# Reshaping a minibinder against D,D-heptose 1,7-bisphosphate phosphatase

The starting design was a 69-residue minibinder that laid two helices against a D,D-heptose 1,7-bisphosphate phosphatase from the PVC group. All structures and outcomes here were computed, and none came from an assay.

Target sequence: MDKPCIFFDRDGIVNESPGPGYVERWEDFHLQPGFVAALRTVAAKGYPAVIITNQQGVAKGLYSEEELAGIHGNMRAQLRAHGVDVLDIFQCTHFASDNCHCRKPKAGMFHDAAKKHGLDLLRSWMIGDSEKDVEAGRLAGCKTIRVCPLDEGTKAEFHVESMDEVAAILEKELKPCG

Starting binder: RYEGLSGPERRRALRRQAALEPFIPEMRPLEARLKSRVDFRGPESEEAFQDAFDAYYERRLRALMARLQ

The two are predicted to dock like this:
Amino acid sequence: MDKPCIFFDRDGIVNESPGPGYVERWEDFHLQPGFVAALRTVAAKGYPAVIITNQQGVAKGLYSEEELAGIHGNMRAQLRAHGVDVLDIFQCTHFASDNCHCRKPKAGMFHDAAKKHGLDLLRSWMIGDSEKDVEAGRLAGCKTIRVCPLDEGTKAEFHVESMDEVAAILEKELKPCG
Amino acid sequence: RYEGLSGPERRRALRRQAALEPFIPEMRPLEARLKSRVDFRGPESEEAFQDAFDAYYERRLRALMARLQ
């Protein structure tokens, strides 16, 4: 039987937002304590977690796919040092104009994750910091949390100002998976 | 660095790297300068700027790479 999943954007959710730039090297990556807390709640409830990230910086030549894989390897090592992990990471490394199926707000990476891991998207969640994340999650059939200043409009079902608030929502809203 | 690539793949990768070396230092200050001129009225207008600049960046890079083939 397919399992529900908690999907997370990377930049601004897993790690501190690089602002207008990119995490091009490991030293630019700063894990957010709020994400670790959210991932602990997710794991305690029995849900797998998957990262879904647009990485146009690879298309722009700012870092390679190998360098991106290195960043993600170090990220997972930090997560494991906190006693948590993610099931998988899906990334889109295309330009927006490549008309690929994966770049958010399209839902292709969600469908790829569901096919690979037997996930039930209609019982899944997407947590992101931009409306592109919200739209991709909604197209995939997920419930949505947007992390952004409250004076921004969003179509997400939940709206919070920081990652520090996400664990509490998930604790309250997630039924034990099983 | 490029170990494991075929000969044609390695040559293409080296040409791309050579093109990017002067291109990225040109584009970073241009992006910063143009962004400093925009009065953003929220994150949606900042996102629109970023999308437009990334499209321009892509056009410039593809044109450069086409000349190197």
């Amino acid at each position: 039987m397919d399992k529900p999943c908690i999907f997370f954007d990377r930049d601004g959710i897993v790690n501190e937002s690089p602002g207008p730039g990119y995490v091009e090297r490991w030293e630019d990556f700063h894990l957010q304590p709020g994400f670790v807390a959210a991932l602990r709640t997710v794991a305690a409830k029995g849900y797998p977690a998957v990262i879904i990230t647009n990485q146009q910086g690879v298309a722009k030549g700012l870092y390679s796919e190998e360098e991106l894989a290195g960043i993600h390897g170090n990220m997972r090592a930090q997560l494991r040092a906190h006693g948590v992990d993610v099931l998988d990471i899906f990334q889109c490394t295309h330009f927006a104009s490549d008309n690929c199926h994966c770049r958010k707000p399209k839902a292709g990476m969600f469908h790829d994750a569901a096919k690979k891991h037997g996930l039930d998207l209609l019982r899944s969640w997407m947590i992101g910091d931009s409306e592109k994340d919200v739209e991709a999650g909604r197209l995939a059939g997920c419930k949505t949390i947007r992390v952004c200043p409250l004076d921004e409009g969003t179509k997400a079902e939940f709206h919070v100002e920081s990652m520090d608030e996400v664990a509490a929502i998930l604790e309250k809203e997630l039924k034990p998976c099983g | 660095r490029y170990e494991g690539l075929s000969g044609p793949e390695r040559r293409r990768a080296l040409r791309r790297q050579a093109a990017l070396e002067p291109f990225i230092p040109e584009m970073r200050p241009l992006e910063a300068r143009l962004k400093s001129r925009v009065d953003f009225r929220g994150p949606e207008s900042e996102e629109a700027f970023q999308d437009a600049f990334d499209a321009y960046y892509e056009r410039r890079l593809r044109a450069l790479m086409a000349r190197l083939q």

The binder's first helix ran past target residues Ala59, Gly61, Leu62, Glu24 and Pro20. Its second helix met the target's Glu152 and Lys132, then Gln56, Lys60, Phe95, Ser97 and Asp98. Each round applied replacements to the current lead, the best design up to that point.

## Both helices and the Pro20 loop

Round 1 tried Lys35Phe/Tyr57Glu/Arg62Phe. Lys35 had rested against target Pro20, Tyr57 had touched target Lys60 and Phe95 while hydrogen-bonding to the Lys60 backbone, and Arg62 had formed a salt bridge with target Asp98. The variant was predicted to be a severely compromised binder and could not be placed reliably. Losing an aromatic contact and a charge pair together may have been responsible.

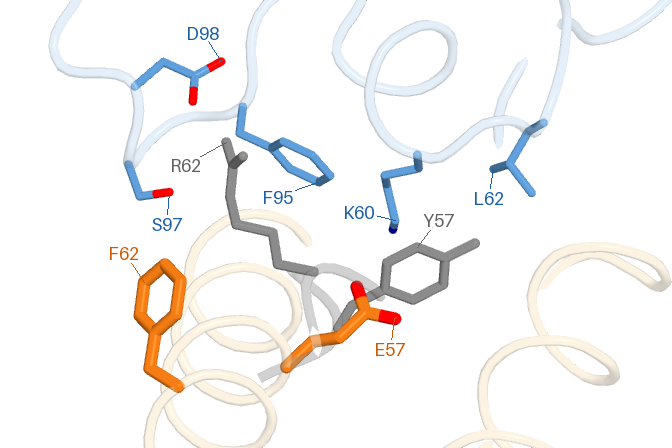
Tyr57Glu and Arg62Phe near target Lys60, Phe95 and Asp98, with old side chains gray, new ones orange and target residues blue. Throughout, dashed lines are the polar contacts of just the one model drawn; only those that persist from model to model count as bonds in the text.

Round 2 made Pro8Ala/Glu31Phe. Pro8 had no lasting target contact, and Glu31 only grazed target Lys60. The modelled binder held on far more loosely than the current lead, with no dependable binding position. Removing an acid near a lysine could have been costly, but such faint contacts explain little.

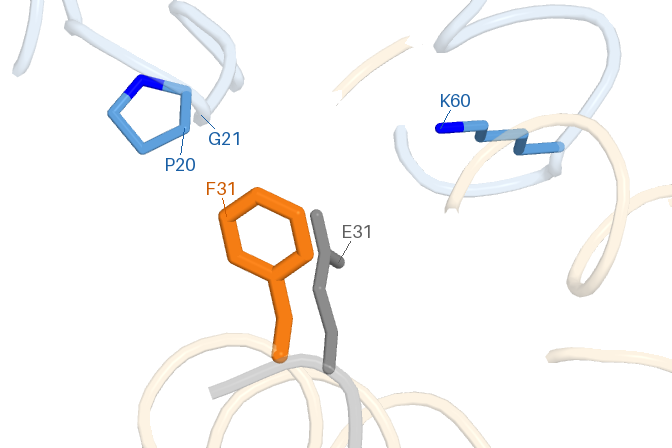
Glu31Phe with target Pro20, Gly21 and Lys60.

Round 3 introduced Lys35Tyr/Ser45Ala, changing the lysine on target Pro20 and a serine with no steady contact. The variant won on predicted affinity and became the current lead. Tyr35 still lay on Pro20, Ala45 stayed clear of the target, and binder Leu61 gained contact with target Phe95. Aromatic rings stack well on proline and alanine favors helices, so either replacement could have helped.

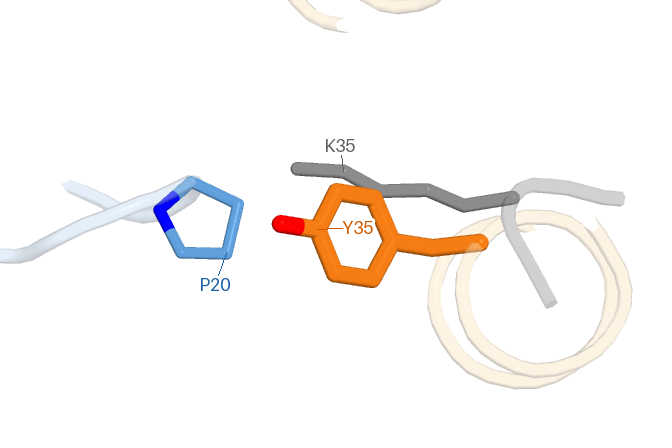
Lys35Tyr beside target Pro20.

Round 4 applied Pro43Leu/Arg60Gly. Pro43 had touched target Glu152, while Arg60 had no regular partner on the target. Predicted binding fell sharply, and the complex could not be modelled with confidence. Glycine may have loosened the second helix, or leucine may have suited the charged surface poorly.

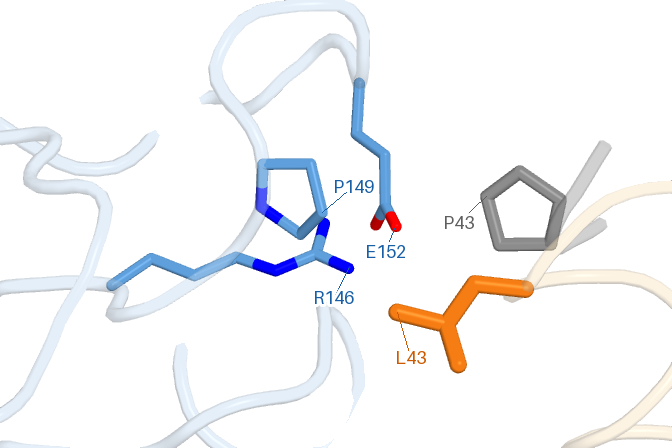
Pro43Leu near target Arg146, Pro149 and Glu152, with the variant laid onto the earlier design's pose.

## Around target Lys60 and Lys132

Round 5 tested Glu31Arg/Glu47Asp/Tyr57Gln. Glu31 had brushed target Pro20 and Lys60, Glu47 had paired with target Lys132, and Tyr57 had met target Lys60 and Phe95. The variant behaved as a much poorer binder in the prediction, its placement uncertain. A positive charge near Lys60, a shorter acid and a missing ring were all plausible liabilities.

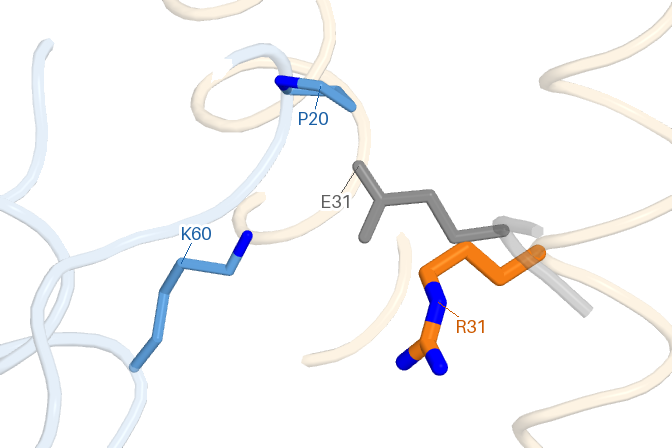
Glu31Arg near target Pro20 and Lys60, with the variant superposed on the earlier design's pose.

Round 6 made Arg16Asp/Leu61Phe. Arg16 by then only skimmed target Ala59, and Leu61 sat against target Phe95. The binder's expected grip was far looser than the current lead's, and no trustworthy arrangement emerged. The larger ring may have crowded Phe95, though the charge reversal at position 16 could also have mattered.

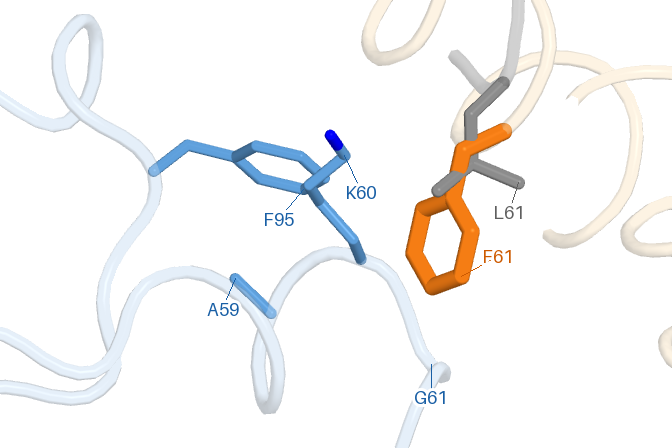
Leu61Phe among target Ala59, Lys60, Gly61 and Phe95.

Round 7 tried Pro25Ala/Ala52Arg, at positions without steady target contact. The variant came out ahead on computed affinity and was carried forward. Neither new side chain engaged the target, but binder Leu61 now reached target Lys60 too. Removing a helical proline might have let the binder settle differently, although the two replacements were never separated.

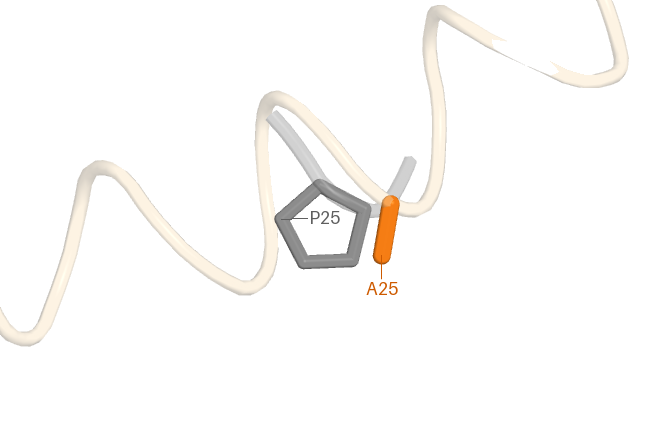
Pro25Ala, with no target residue close enough to be drawn.

Round 8 combined Ile24Glu/Glu47Lys/Leu61Ile. Ile24 had leaned on target Leu62, Glu47 had bridged to target Lys132, and Leu61 had touched target Lys60 and Phe95. Predicted binding dropped steeply, leaving no reliable model of the complex. Burying an acid against leucine and facing lysine with lysine were both likely penalties.

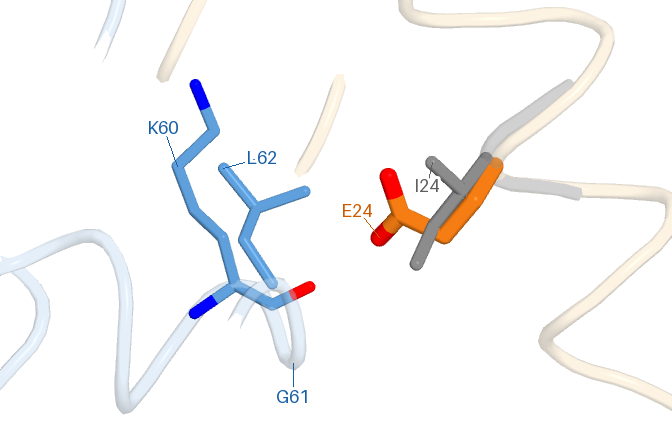
Ile24Glu near target Lys60, Gly61 and Leu62, with the variant placed on the earlier design's pose.

## The start of the second helix

Round 9 made the single replacement Pro43Ser, where the proline no longer held a steady target contact. The variant was predicted to be an improved binder and became the current lead. Ser43 hydrogen-bonded to target Arg146 and Glu152. Its small hydroxyl can both donate and accept hydrogen bonds, which probably suited these oppositely charged neighbors.

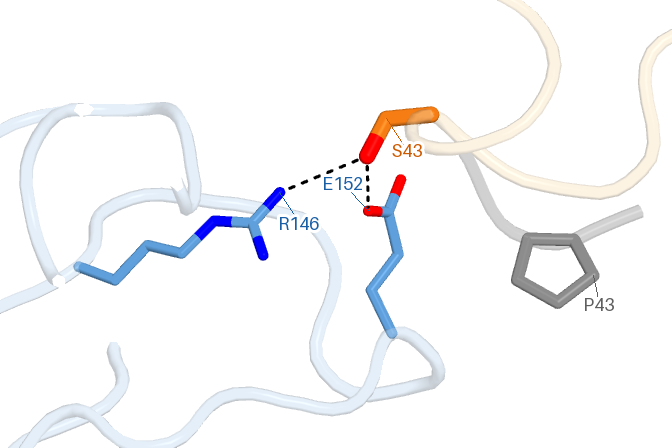
Pro43Ser with target Arg146 and Glu152, the old binder laid onto the new pose.

Round 10 tested Glu44Arg/Glu46Val/Gln50Leu. Neither glutamate had engaged the target, and Gln50 only brushed target Pro20. The modelled binder held on about as tightly as the current lead, which was retained. Leu50 settled against Pro20, binder Glu47 gained a hydrogen bond to target Ser130, and Arg44 and Val46 found no partner. The added contacts were either worth little or offset, perhaps by valine's poor fit in helices.

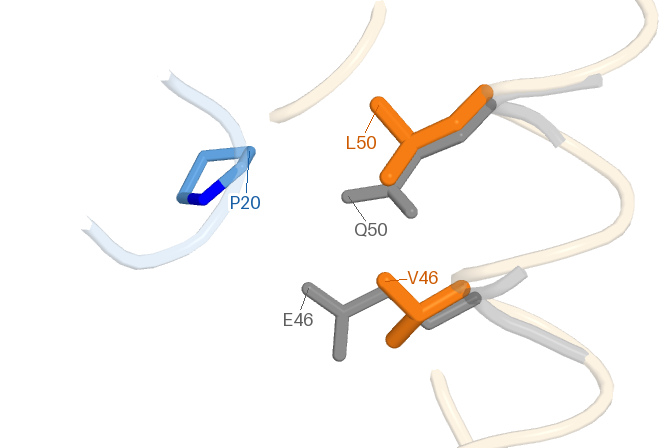
Gln50Leu and Glu46Val with target Pro20.

Round 11 applied Leu14Gln/Asp39Glu/Gln50Leu. Leu14 and the loop residue Asp39 had no stable target contact, while Gln50 lay at the edge of target Pro20. The variant beat the current lead on predicted affinity and replaced it. Leu50 again covered Pro20, Gln14 and Glu39 stayed off the target, and binder Asp51 lost its salt bridge to target Lys132. Nonpolar contact with proline may have helped, but the previous round's tie meant Leu50 could not take sole credit.

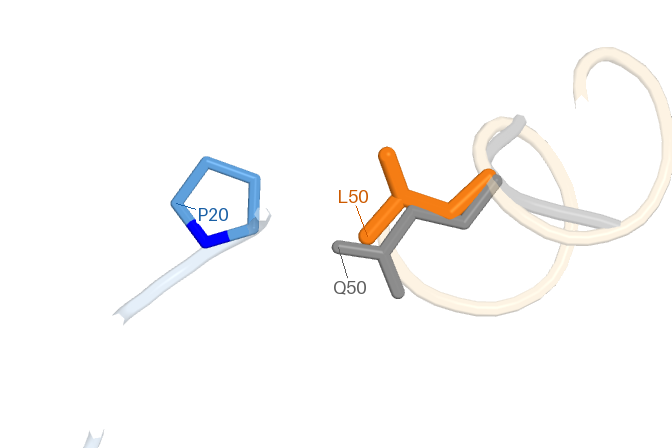
Gln50Leu beside target Pro20.

Round 12 made Ser43Tyr/Leu50Phe, exchanging the serine bonded to target Arg146 and Glu152 and the leucine on target Pro20. Computed binding went down. Tyr43 touched Glu152 without the hydrogen bonds, and Phe50 met Pro20 while binder Tyr35 lost it. Both rings may have been too bulky, with Phe50 perhaps displacing Tyr35.

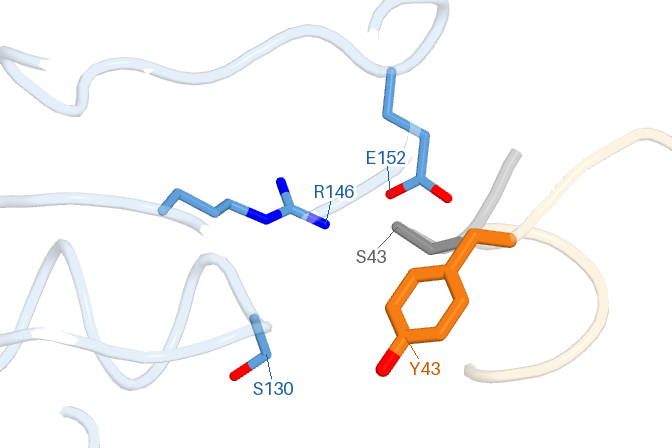
Ser43Tyr with target Ser130, Arg146 and Glu152.

## Facing target Phe95 and its neighbors

Round 13 tried Tyr35Gly/Glu58Asn. Tyr35 had covered target Pro20, and Glu58 had touched target Phe95 and hydrogen-bonded to Ser97, close to the like-charged Asp98. The variant was modelled as a much weaker binder. Asn58 kept the Phe95 and Ser97 contacts without the repulsion, but Gly35 left Pro20 and Ser43 lost its hydrogen bonds. Binder Glu31 and Glu47 gained contacts with target Lys60 and Lys132, respectively. Trading a ring for flexible glycine seemed the likelier cause.

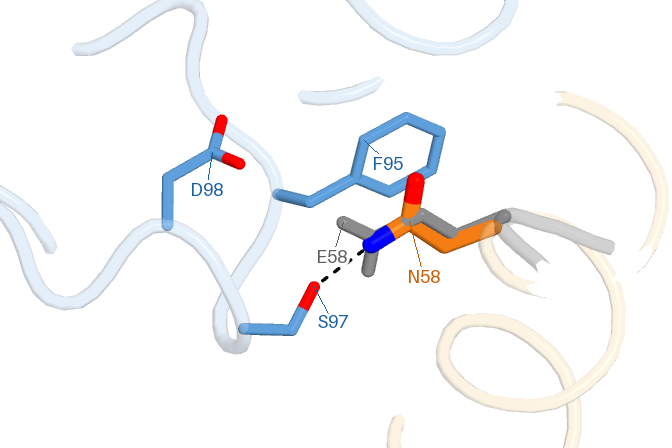
Glu58Asn with target Phe95, Ser97 and Asp98.

Round 14 combined Glu31His/Glu58Val/Leu61Ile. Glu31 had skirted target Pro20 and Lys60, Glu58 had met target Phe95 and Ser97, and Leu61 had lain against Lys60 and Phe95. The predicted hold was far looser than the current lead's, with no credible placement. Valine could not supply the side-chain hydrogen bond to Ser97, and two beta-branched residues close together may have strained the helix.

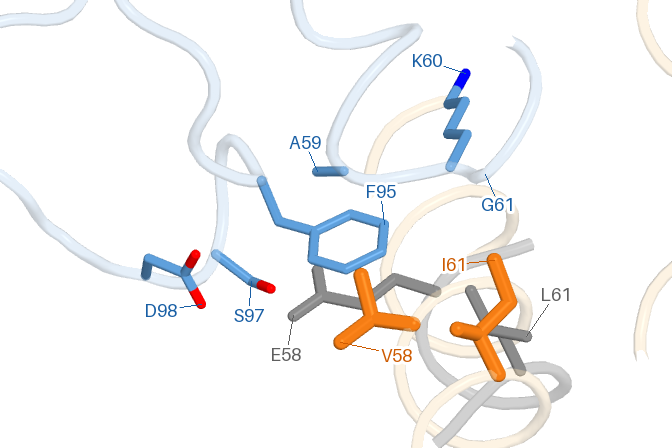
Glu58Val and Leu61Ile near target Lys60, Phe95, Ser97 and Asp98.

Round 15 tested Ile24Thr/Glu58Arg, changing the isoleucine on target Leu62 and the glutamate beside target Phe95, Ser97 and Asp98. The variant lost heavily on predicted affinity. Thr24 still touched Leu62, and Arg58 kept Phe95 and paired with Asp98, though no longer with Ser97. Binder Arg1, Glu31 and Asp54 gained polar contacts with target Glu67, Lys60 and Ser97, respectively, but Ser43 lost its hydrogen bonds and Leu50 left Pro20. The binder seemed to have shifted, sacrificing contacts worth more than the new ones.

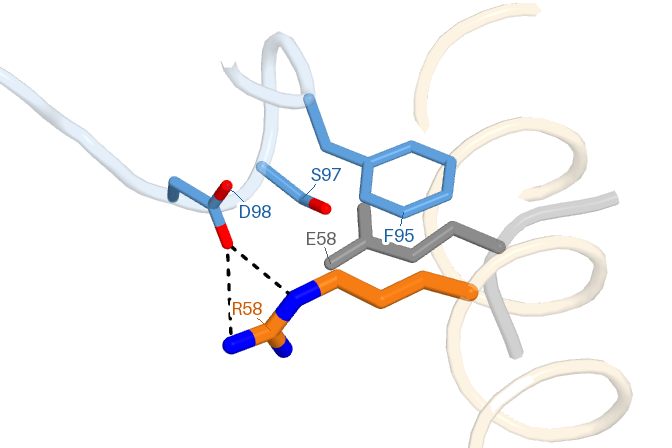
Glu58Arg with target Phe95, Ser97 and Asp98.

Round 16 made Asp54Leu/Tyr57Asp. Asp54 had hydrogen-bonded to target Gln56 and formed a salt bridge with target Lys60, while Tyr57 had lain along that lysine and bonded to its backbone. Expected binding plunged, and the binder's position became uncertain. Leucine could not make the aspartate's polar bonds, and Asp57 was probably too short to stand in for tyrosine.

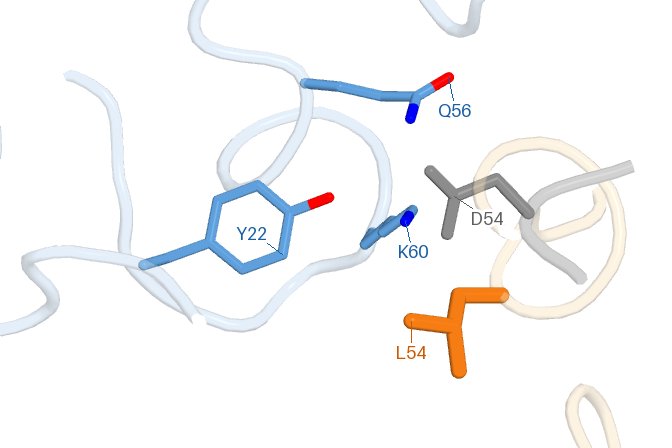
Asp54Leu with target Tyr22, Gln56 and Lys60.

Round 17 applied Tyr57Glu/Leu61Met. Both old residues had flanked target Lys60, Tyr57 bonding to its backbone and Leu61 also touching target Phe95. The variant was computed to be a badly compromised binder. Met61 preserved the leucine's contacts, and Glu57 formed a salt bridge with Lys60 but lost the backbone bond. Binder Asp51 regained target Lys132, while binder Leu20 left target Gly61. Charge pairing apparently could not replace the tyrosine, though methionine may have shared the blame.

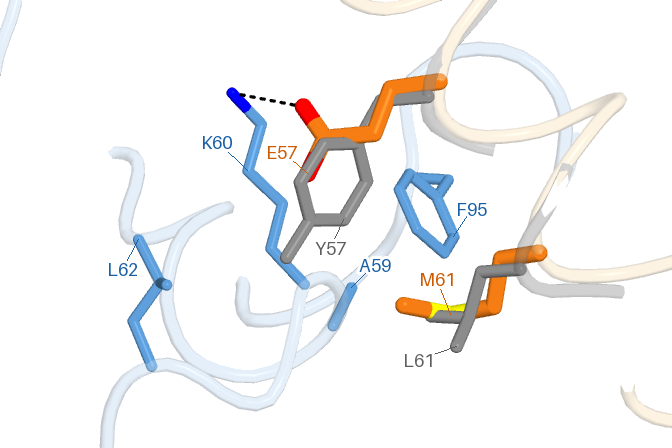
Leu61Met and Tyr57Glu near target Ala59, Lys60, Leu62 and Phe95.

## The assembled interface

The best design came from round 11 and carried Leu14Gln/Pro25Ala/Lys35Tyr/Asp39Glu/Pro43Ser/Ser45Ala/Gln50Leu/Ala52Arg. It was predicted to bind far better than the starting design, with a confidently modelled interface.

Final binder: RYEGLSGPERRRAQRRQAALEPFIAEMRPLEARLYSRVEFRGSEAEEAFLDRFDAYYERRLRALMARLQ

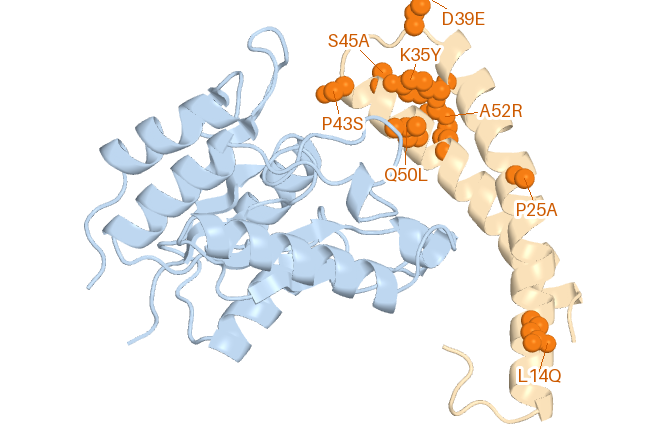
The final complex, with the target pale blue, the binder pale orange and side chains that differ from the start as orange spheres.

The predictions favored a binder that surrounded target Lys60 with an acid at position 54, also bonded to target Gln56, a tyrosine at 57 and a leucine at 61 reaching target Phe95. Beside these, binder Glu58 bonded to target Ser97 and Arg62 paired with target Asp98. On the first helix, nonpolar Leu20 and Ile24 met target Gly61 and Leu62, and Arg28 paired with target Glu24. Binder Tyr35 and Leu50 shared target Pro20. A small hydroxyl at position 43, bridging target Arg146 and Glu152, was the only predicted gain traced to a single replacement.

The models disfavored variants with glycine in the helices, bulky residues at 43, polar residues at 24, or any tested substitute for Tyr57, Glu58 or Leu61, although all of these came with other replacements. They also suggested avoiding new salt bridges that come at the expense of existing hydrogen bonds and nonpolar contacts.